Client: My target is the Activator of Hsp90 ATPase homologue 1/2-like C-terminal domain-containing protein: MSLAPIVHELRLACPVEVAFDTYVDRIGEWWPPGYADDARSFTGLVVEPVVGGRVVASHGADERVWGRVTLWERATHLAHTFTPGQPPGRASLVRVDLRPSATGTAVRFEHGGWAPGSERVRSRFTGWPRILSRYAHLAEHPDPEK

The starting minibinder is: MKEEILKFLKEELEEQKEYYEDPEELYEAALESMFSDAEYKFPDYEELSEEDFEEVYDRFEEYLKKRLKELLKER

Predicted complex (target, then binder):
């Protein structure tokens, strides 16, 4: 029996290209250091823009691979595996779907791909609202000149 | 290995807690972040059984809940 993905829906006051680029090109700016591997040494997070590309957190010179890109369709869909916060050898899937709307962009964030028996693991991912609120703010205010 | 990881997590909590202003954020992040950092810190981490992983997780979570109560009482 498969577990349903964790779902978060966002309505962003920005064009879909901005929403997509903010998510993938500026993830290192909006990802909270406290949700990385070590808040004190976190220096960046990168999504390589190609299927098979890496999702890599940096802690100085050390690189930590969080997952690999499985879907890349600019401004509409992306997906990557996600391994943080799980027992060794387990992975999950993050999927982001974007579409233009009358007031900007509708974004659907999903964290799923749960292996059988992952109920406890799934229940632990309660931080996405906080993480995604930083993304949403940056997407709507990408150039904080003042 | 369980005791070493648990000790590491407790130490990391004490060293990192000041980077969080919201106790709820610290609770959420500690269970994801500091546990993930243990995988980086311990070369033999992949040999950890799921049973031992869950035990360490439960013991750290209990410690974290107690510690957060103490921090809230300090004003």
């Amino acid at each position: 029996m498969s577990l349903a993905p964790i779902v978060h829906e966002l309505r962003l006051a920005c064009p879909v290209e901005v929403a997509f680029d903010t998510y993938v090109d500026r993830i290192g700016e909006w990802w909270p250091p406290g949700y990385a591997d070590d808040a004190r040494s976190f220096t960046g997070l990168v999504v390589e823009p190609v299927v098979g590309g890496r999702v890599v957190a940096s802690h100085g010179a050390d690189e930590r691979v969080w997952g690999r890109v499985t879907l890349w369709e600019r401004a509409t869909h992306l997906a990557h595996t996600f391994t943080p916060g799980q027992p060794p050898g387990r992975a999950s899937l993050v999927r982001v779907d974007l579409r233009p709307s009358a007031t900007g962009t509708a974004v659907r964030f999903e964290h799923g791909g749960w292996a059988p028996g992952s109920e406890r693991v799934r229940s632990r991912f309660t931080g996405w609202p906080r993480i995604l609120s930083r993304y949403a703010h940056l997407a709507e205010h990408p150039d904080p000149e003042k | 290995m369980k005791e070493e990881i648990l000790k590491f997590l407790k130490e990391e909590l004490e060293e990192q807690k000041e980077y969080y202003e919201d106790p709820e954020e610290l609770y959420e992040a500690a269970l994801e972040s500091m546990f993930s950092d243990a995988e980086y810190k311990f070369p033999d981490y992949e040999e950890l059984s799921e049973e031992d992983f869950e035990e360490v997780y439960d013991r750290f979570e209990e410690y974290l809940k107690k510690r957060l109560k103490e921090l809230l009482k300090e004003r």

Where do they meet?

Consultant: Three binder helices face a site formed largely by target loops. It includes the target's aromatic Tyr35, Phe82 and Phe125, acidic Asp37 and Asp38, and many arginines. The structures and the binding outcomes drawn from them are all computed, not measured.

Client: Call the best design at each stage the template. What do Gln16→Asp and Tyr57→Glu do together?

Consultant: Binder Gln16 hydrogen-bonds to the backbone of target Ala39 and touches Arg40, while binder Tyr57 rests against target Arg124. The mutant ranks far worse. It has no reliable predicted placement, and the substitutions' effects cannot be separated.

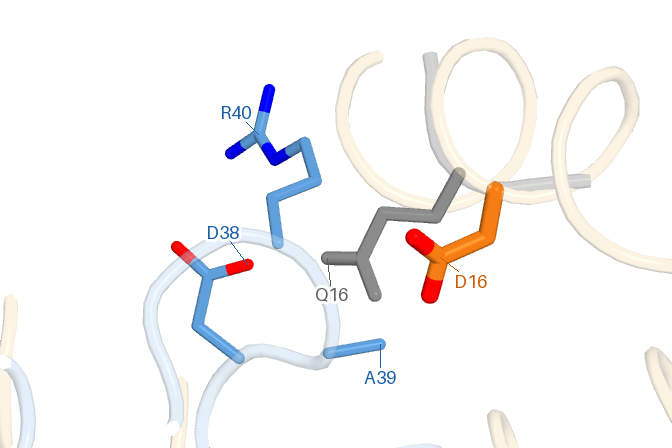
Gln16→Asp overlaid on the template pose, with the old side chain gray, the new one orange, and target Asp38, Ala39 and Arg40 blue. In every panel, a dashed line is a polar contact in that particular model; some don't hold up in repeat predictions, and the text doesn't count them.

Client: What about Ser33→Thr in the second helix?

Consultant: Ser33 touches target Tyr35 and hydrogen-bonds to the backbone of Gly34 and Ala36. The ranking hardly moves. Threonine lies against target Tyr35 and Ala36 without those bonds, perhaps offset by new ones elsewhere.

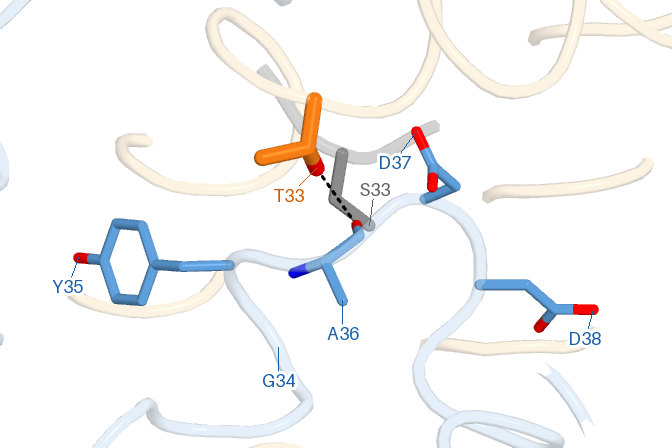
Ser33→Thr beside target Gly34, Tyr35 and Ala36.

Client: And Glu28→Tyr, on the same helix?

Consultant: Glu28 hydrogen-bonds to target Tyr35, touches Thr126 and forms a salt bridge with Arg130. This mutant comes out about level. Tyrosine retains only the Thr126 contact, suggesting those polar links are dispensable here.

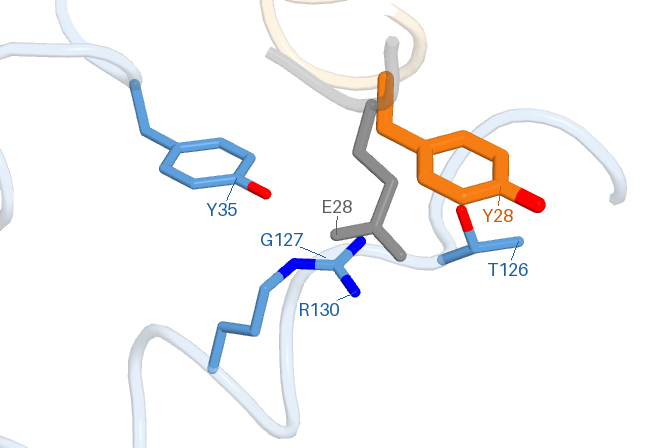
Glu28→Tyr with target Tyr35, Thr126 and Arg130.

Client: How does Tyr57→Asn fare?

Consultant: Replacing the third-helix ring that leans on target Arg124 puts the design far behind in the prediction. No dependable binding geometry emerges; asparagine may be too short and polar to cover the arginine.

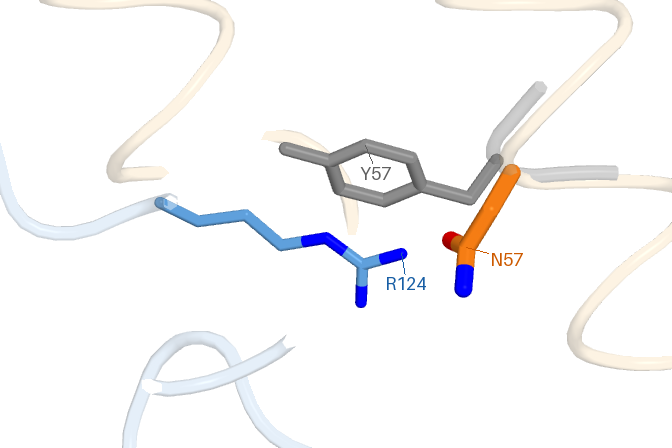
Tyr57→Asn overlaid on the template pose beside target Arg124.

Client: What happens with Glu32→Met?

Consultant: Glu32, in the second helix, touches target Phe125. The mutant ranks better and becomes the template. Methionine reaches target Tyr35, Phe82 and Pro84 as well, and this nonpolar pocket probably suits it better than a charged group.

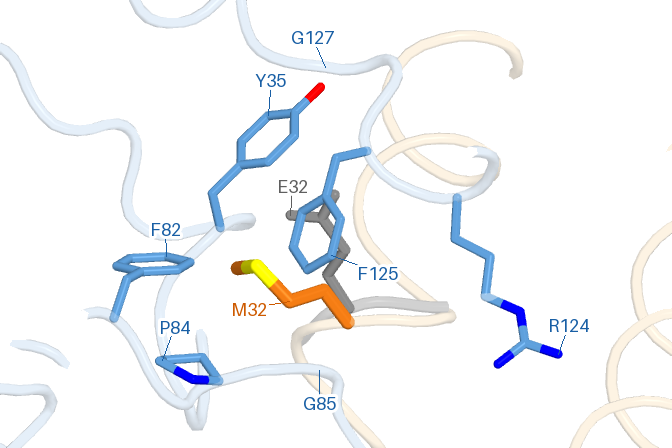
Glu32→Met among target Tyr35, Phe82, Pro84 and Phe125.

Client: And Ser33→Thr on this template?

Consultant: Here Ser33 touches target Tyr35 and bonds to the Gly34 backbone. Again the ranking is about the same, so serine stays. Threonine keeps only the Tyr35 contact, implying that the hydrogen bond matters little.

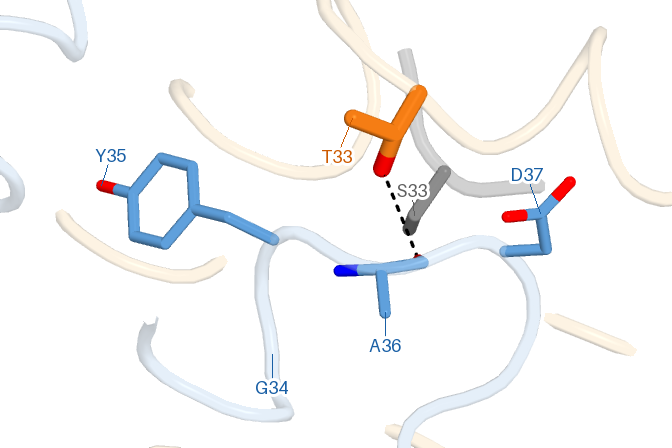
Ser33→Thr near target Gly34 and Tyr35.

Client: What does Glu46→Ser do?

Consultant: Glu46 sits in a binder loop, just grazing target Pro88. The prediction is essentially unchanged. Serine also only brushes Pro88, so the position seems peripheral.

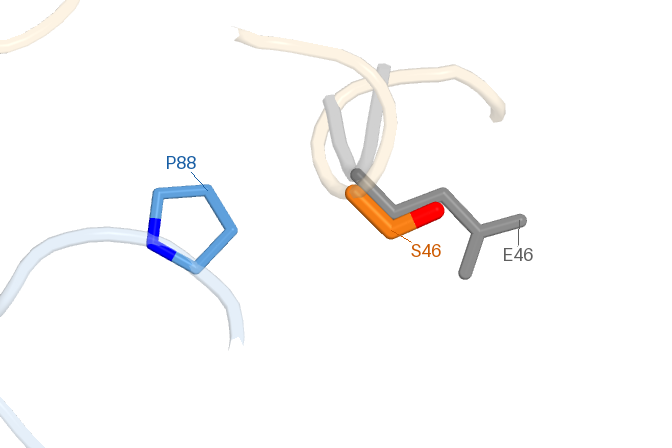
Glu46→Ser beside target Pro88.

Client: How about Met32→Phe?

Consultant: Met32 nestles among target Tyr35, Phe82, Pro84 and Phe125. The two designs roughly tie, and methionine stays. Phenylalanine meets the same residues, apparently supplying comparable nonpolar packing.

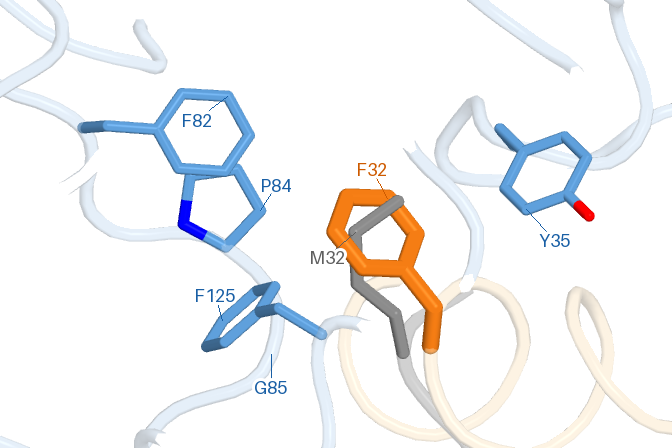
Met32→Phe among target Tyr35, Phe82, Pro84 and Phe125.

Client: What of Gln16→Arg with Ala29→Gly?

Consultant: Gln16, in the first helix, bonds to target Ala39's backbone and touches Arg40; Ala29, in the second, rests on target Tyr35. The pair comes out ahead, and both enter the template. Arg16 bonds to target Asp37's backbone and forms a salt bridge with Asp38, despite lying near positive Arg40. Gly29 makes little contact. The new charge pairing may help, but this mutant cannot apportion credit.

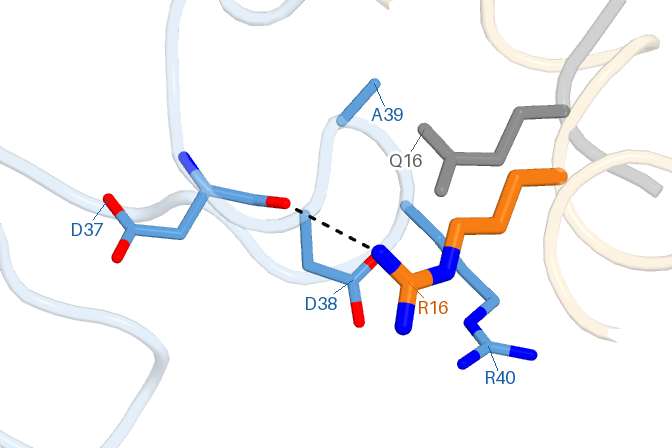
Gln16→Arg with target Asp37, Asp38, Ala39 and Arg40.

Client: And Met32→His?

Consultant: Met32 now contacts target Tyr35, Phe82 and Phe125, with a backbone hydrogen bond to Gly85. Histidine ranks worse. It keeps Phe125 and bonds to target Arg124's backbone, but leaves Tyr35 and Phe82, plausibly because a polar ring suits the pocket less.

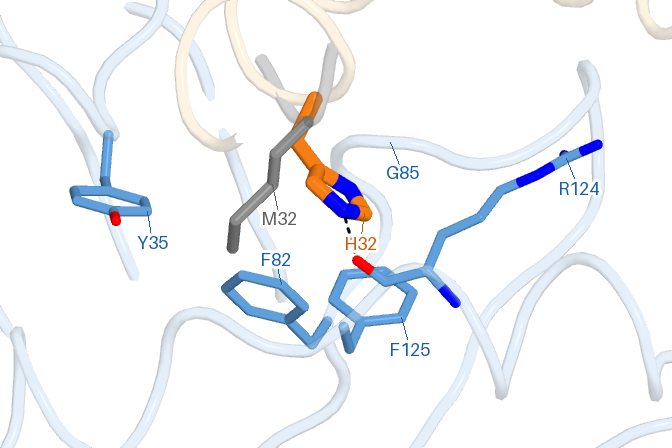
Met32→His near target Tyr35, Phe82, Arg124 and Phe125.

Client: What about Met32→Leu with Asp37→Tyr?

Consultant: Met32 occupies that pocket, while binder Asp37, further along the helix, touches target Asp37, lies near Asp38 and pairs with Arg64. This mutant falls far behind. Leucine loses target Phe82 and Gly85, tyrosine touches Arg64 without a salt bridge, and binder Arg16 loses its bridge to target Asp38. Either substitution, or both, could be responsible.

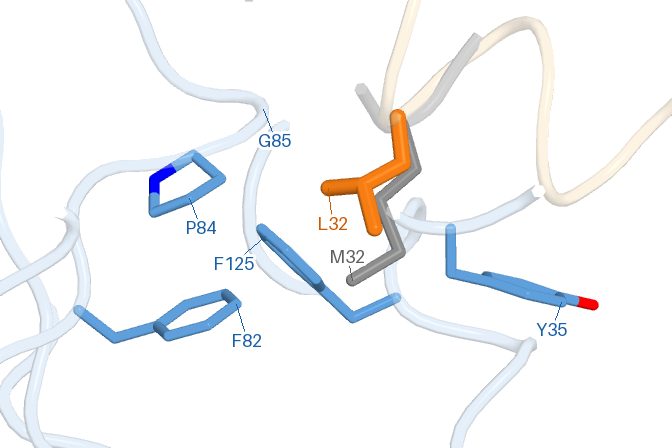
Met32→Leu near target Tyr35, Phe82, Gly85 and Phe125.

Client: How do Glu15→Gln and Glu54→Pro fare together?

Consultant: Glu15, in the first helix, skims target Arg40; Glu54, in the third, forms salt bridges with target Arg120 and Arg124. The result ranks far worse. Gln15 hydrogen-bonds to Arg40, but Pro54 makes no lasting contact. Lost charge pairing and proline's tendency to disrupt helices are plausible causes, though neither substitution appears alone.

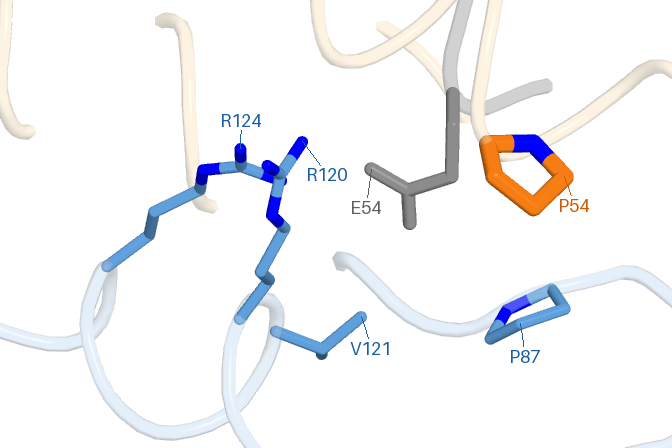
Glu54→Pro with target Arg120 and Arg124.

Client: What does Tyr57→Met give?

Consultant: Tyr57 still lies against target Arg124. Methionine comes out far ahead and joins the template. It contacts the same arginine, which binder Leu31 now reaches too, and binder Glu28 regains its bridge to target Arg130. A flexible nonpolar chain may fit the arginine's hydrocarbon stem better, although the contacts don't fully explain so large a gain.

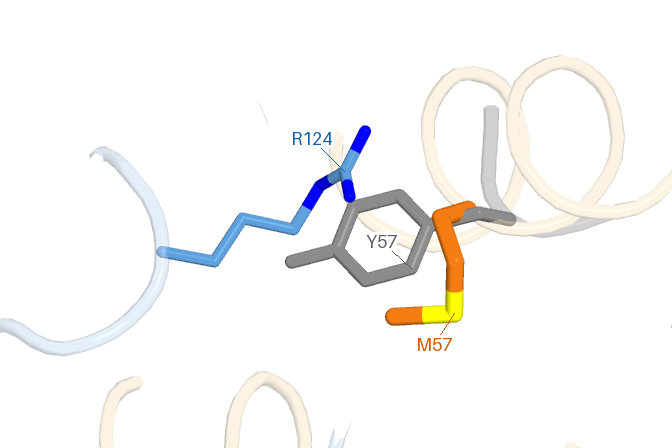
Tyr57→Met against target Arg124.

Client: And Met57→Glu?

Consultant: Giving up methionine's packing against target Arg124 leaves the mutant ranking worse. Glutamate touches that arginine and forms a salt bridge, but binder Glu54 loses its own bridge to it. The acids may compete, with nonpolar contact more useful at 57.

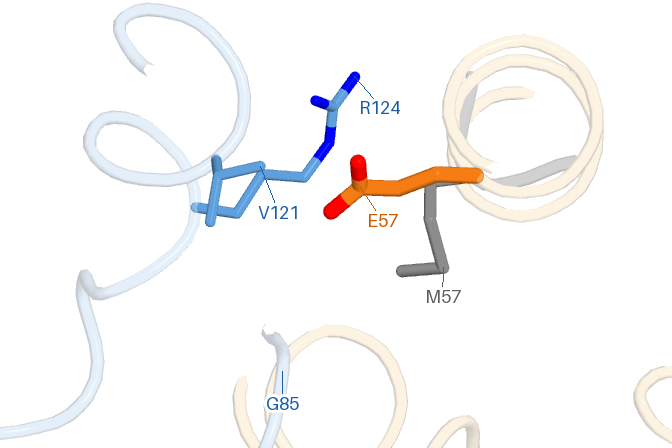
Met57→Glu near target Val121 and Arg124.

Client: What about Met32→Ile?

Consultant: In this template Met32 reaches target Trp31, Tyr35, Phe82, Phe125, Trp128 and Ile131, and bonds to Gly85 through the backbone. Isoleucine comes out behind. It touches only target Gly85, Arg124 and Phe125; though nonpolar, its shorter, branched chain probably cannot reach as deep.

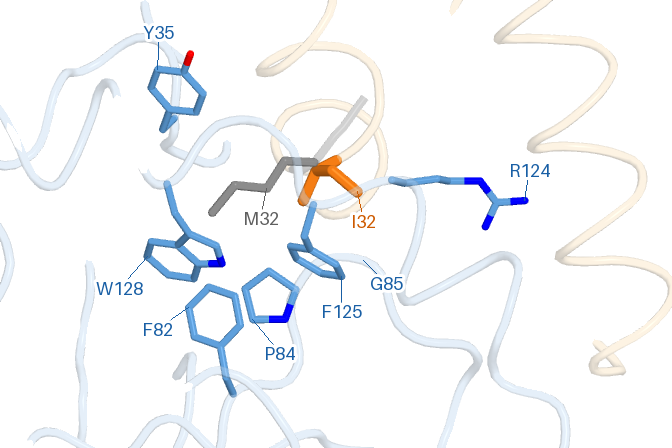
Met32→Ile near target Tyr35, Phe82, Phe125 and Trp128.

Client: How does Arg16→Gln compare?

Consultant: Arg16 pairs with target Asp38, bonds to Asp37's backbone and touches Arg40. The reversal ranks worse. Glutamine touches Asp38 and Arg40 and bonds to target Ala39's backbone, but lacks the salt bridge. Since binder Gly29 remains, this supports a contribution from arginine itself.

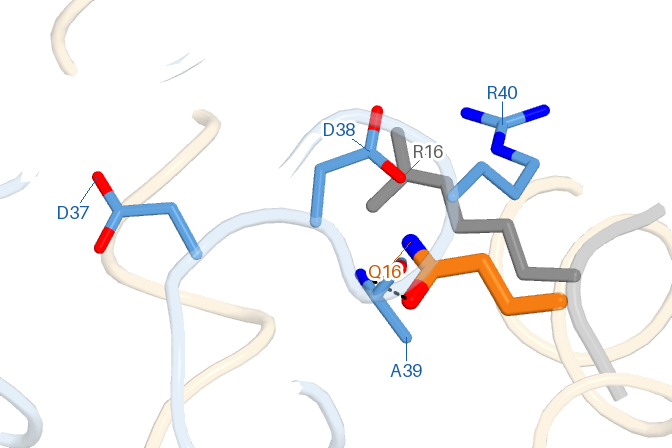
Arg16→Gln with target Asp37, Asp38, Ala39 and Arg40.

Client: And Tyr19→Arg?

Consultant: Tyr19, in the first helix, covers target Ala39 and Arg40. The prediction puts this mutant far behind. The new arginine sits against Arg40, and binder Arg16 loses its hold on target Asp37 and Asp38. Repulsion among the positive charges is a likely cause.

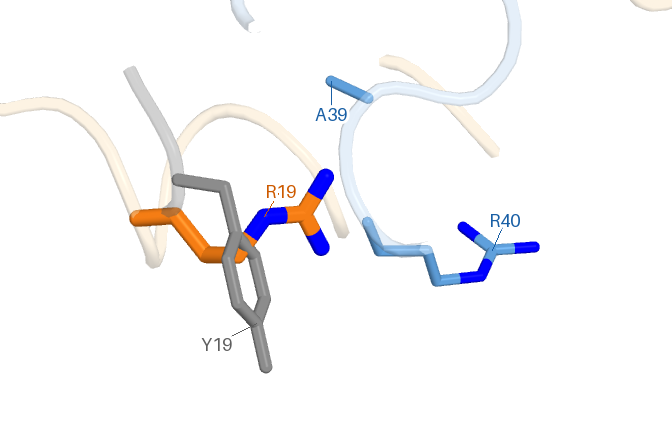
Tyr19→Arg beside target Ala39 and Arg40.

Client: Which design is best overall?

Consultant: The template carrying Gln16→Arg, Ala29→Gly, Glu32→Met and Tyr57→Met ranks far better than the start, with a confidently predicted interface. Its sequence is: MKEEILKFLKEELEERKEYYEDPEELYEGALMSMFSDAEYKFPDYEELSEEDFEEVMDRFEEYLKKRLKELLKER

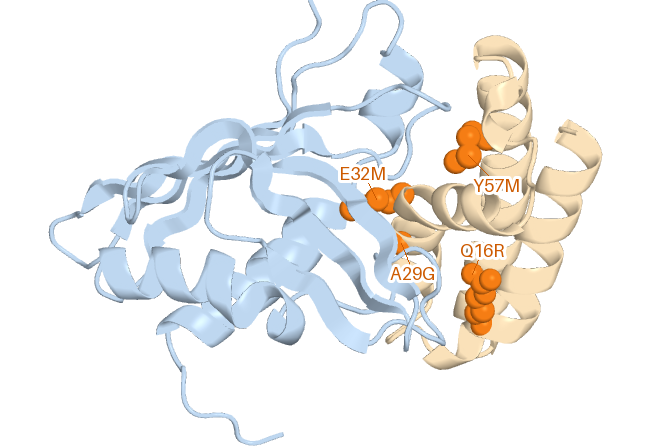
The final complex, with the target pale blue, the binder pale orange and side chains that differ from the start as orange spheres.

Client: So what does this target want from a binder?

Consultant: The predictions favor a nonpolar side chain at binder position 32 that reaches into the aromatic pocket: methionine, or phenylalanine, which matches it on an earlier template. They also favor methionine at 57 against target Arg124, arginine at 16 facing target Asp38, and tyrosine at 19 over target Arg40. Binder positions 28, 33 and 46 tolerate the substitutions tried, while Gly29's own contribution is unknown.

They disfavor glutamate, histidine or isoleucine at 32, asparagine or glutamate at 57, and arginine at 19. Keeping binder Asp37 and Glu54 opposite target arginines looks prudent, though that evidence comes only from paired substitutions.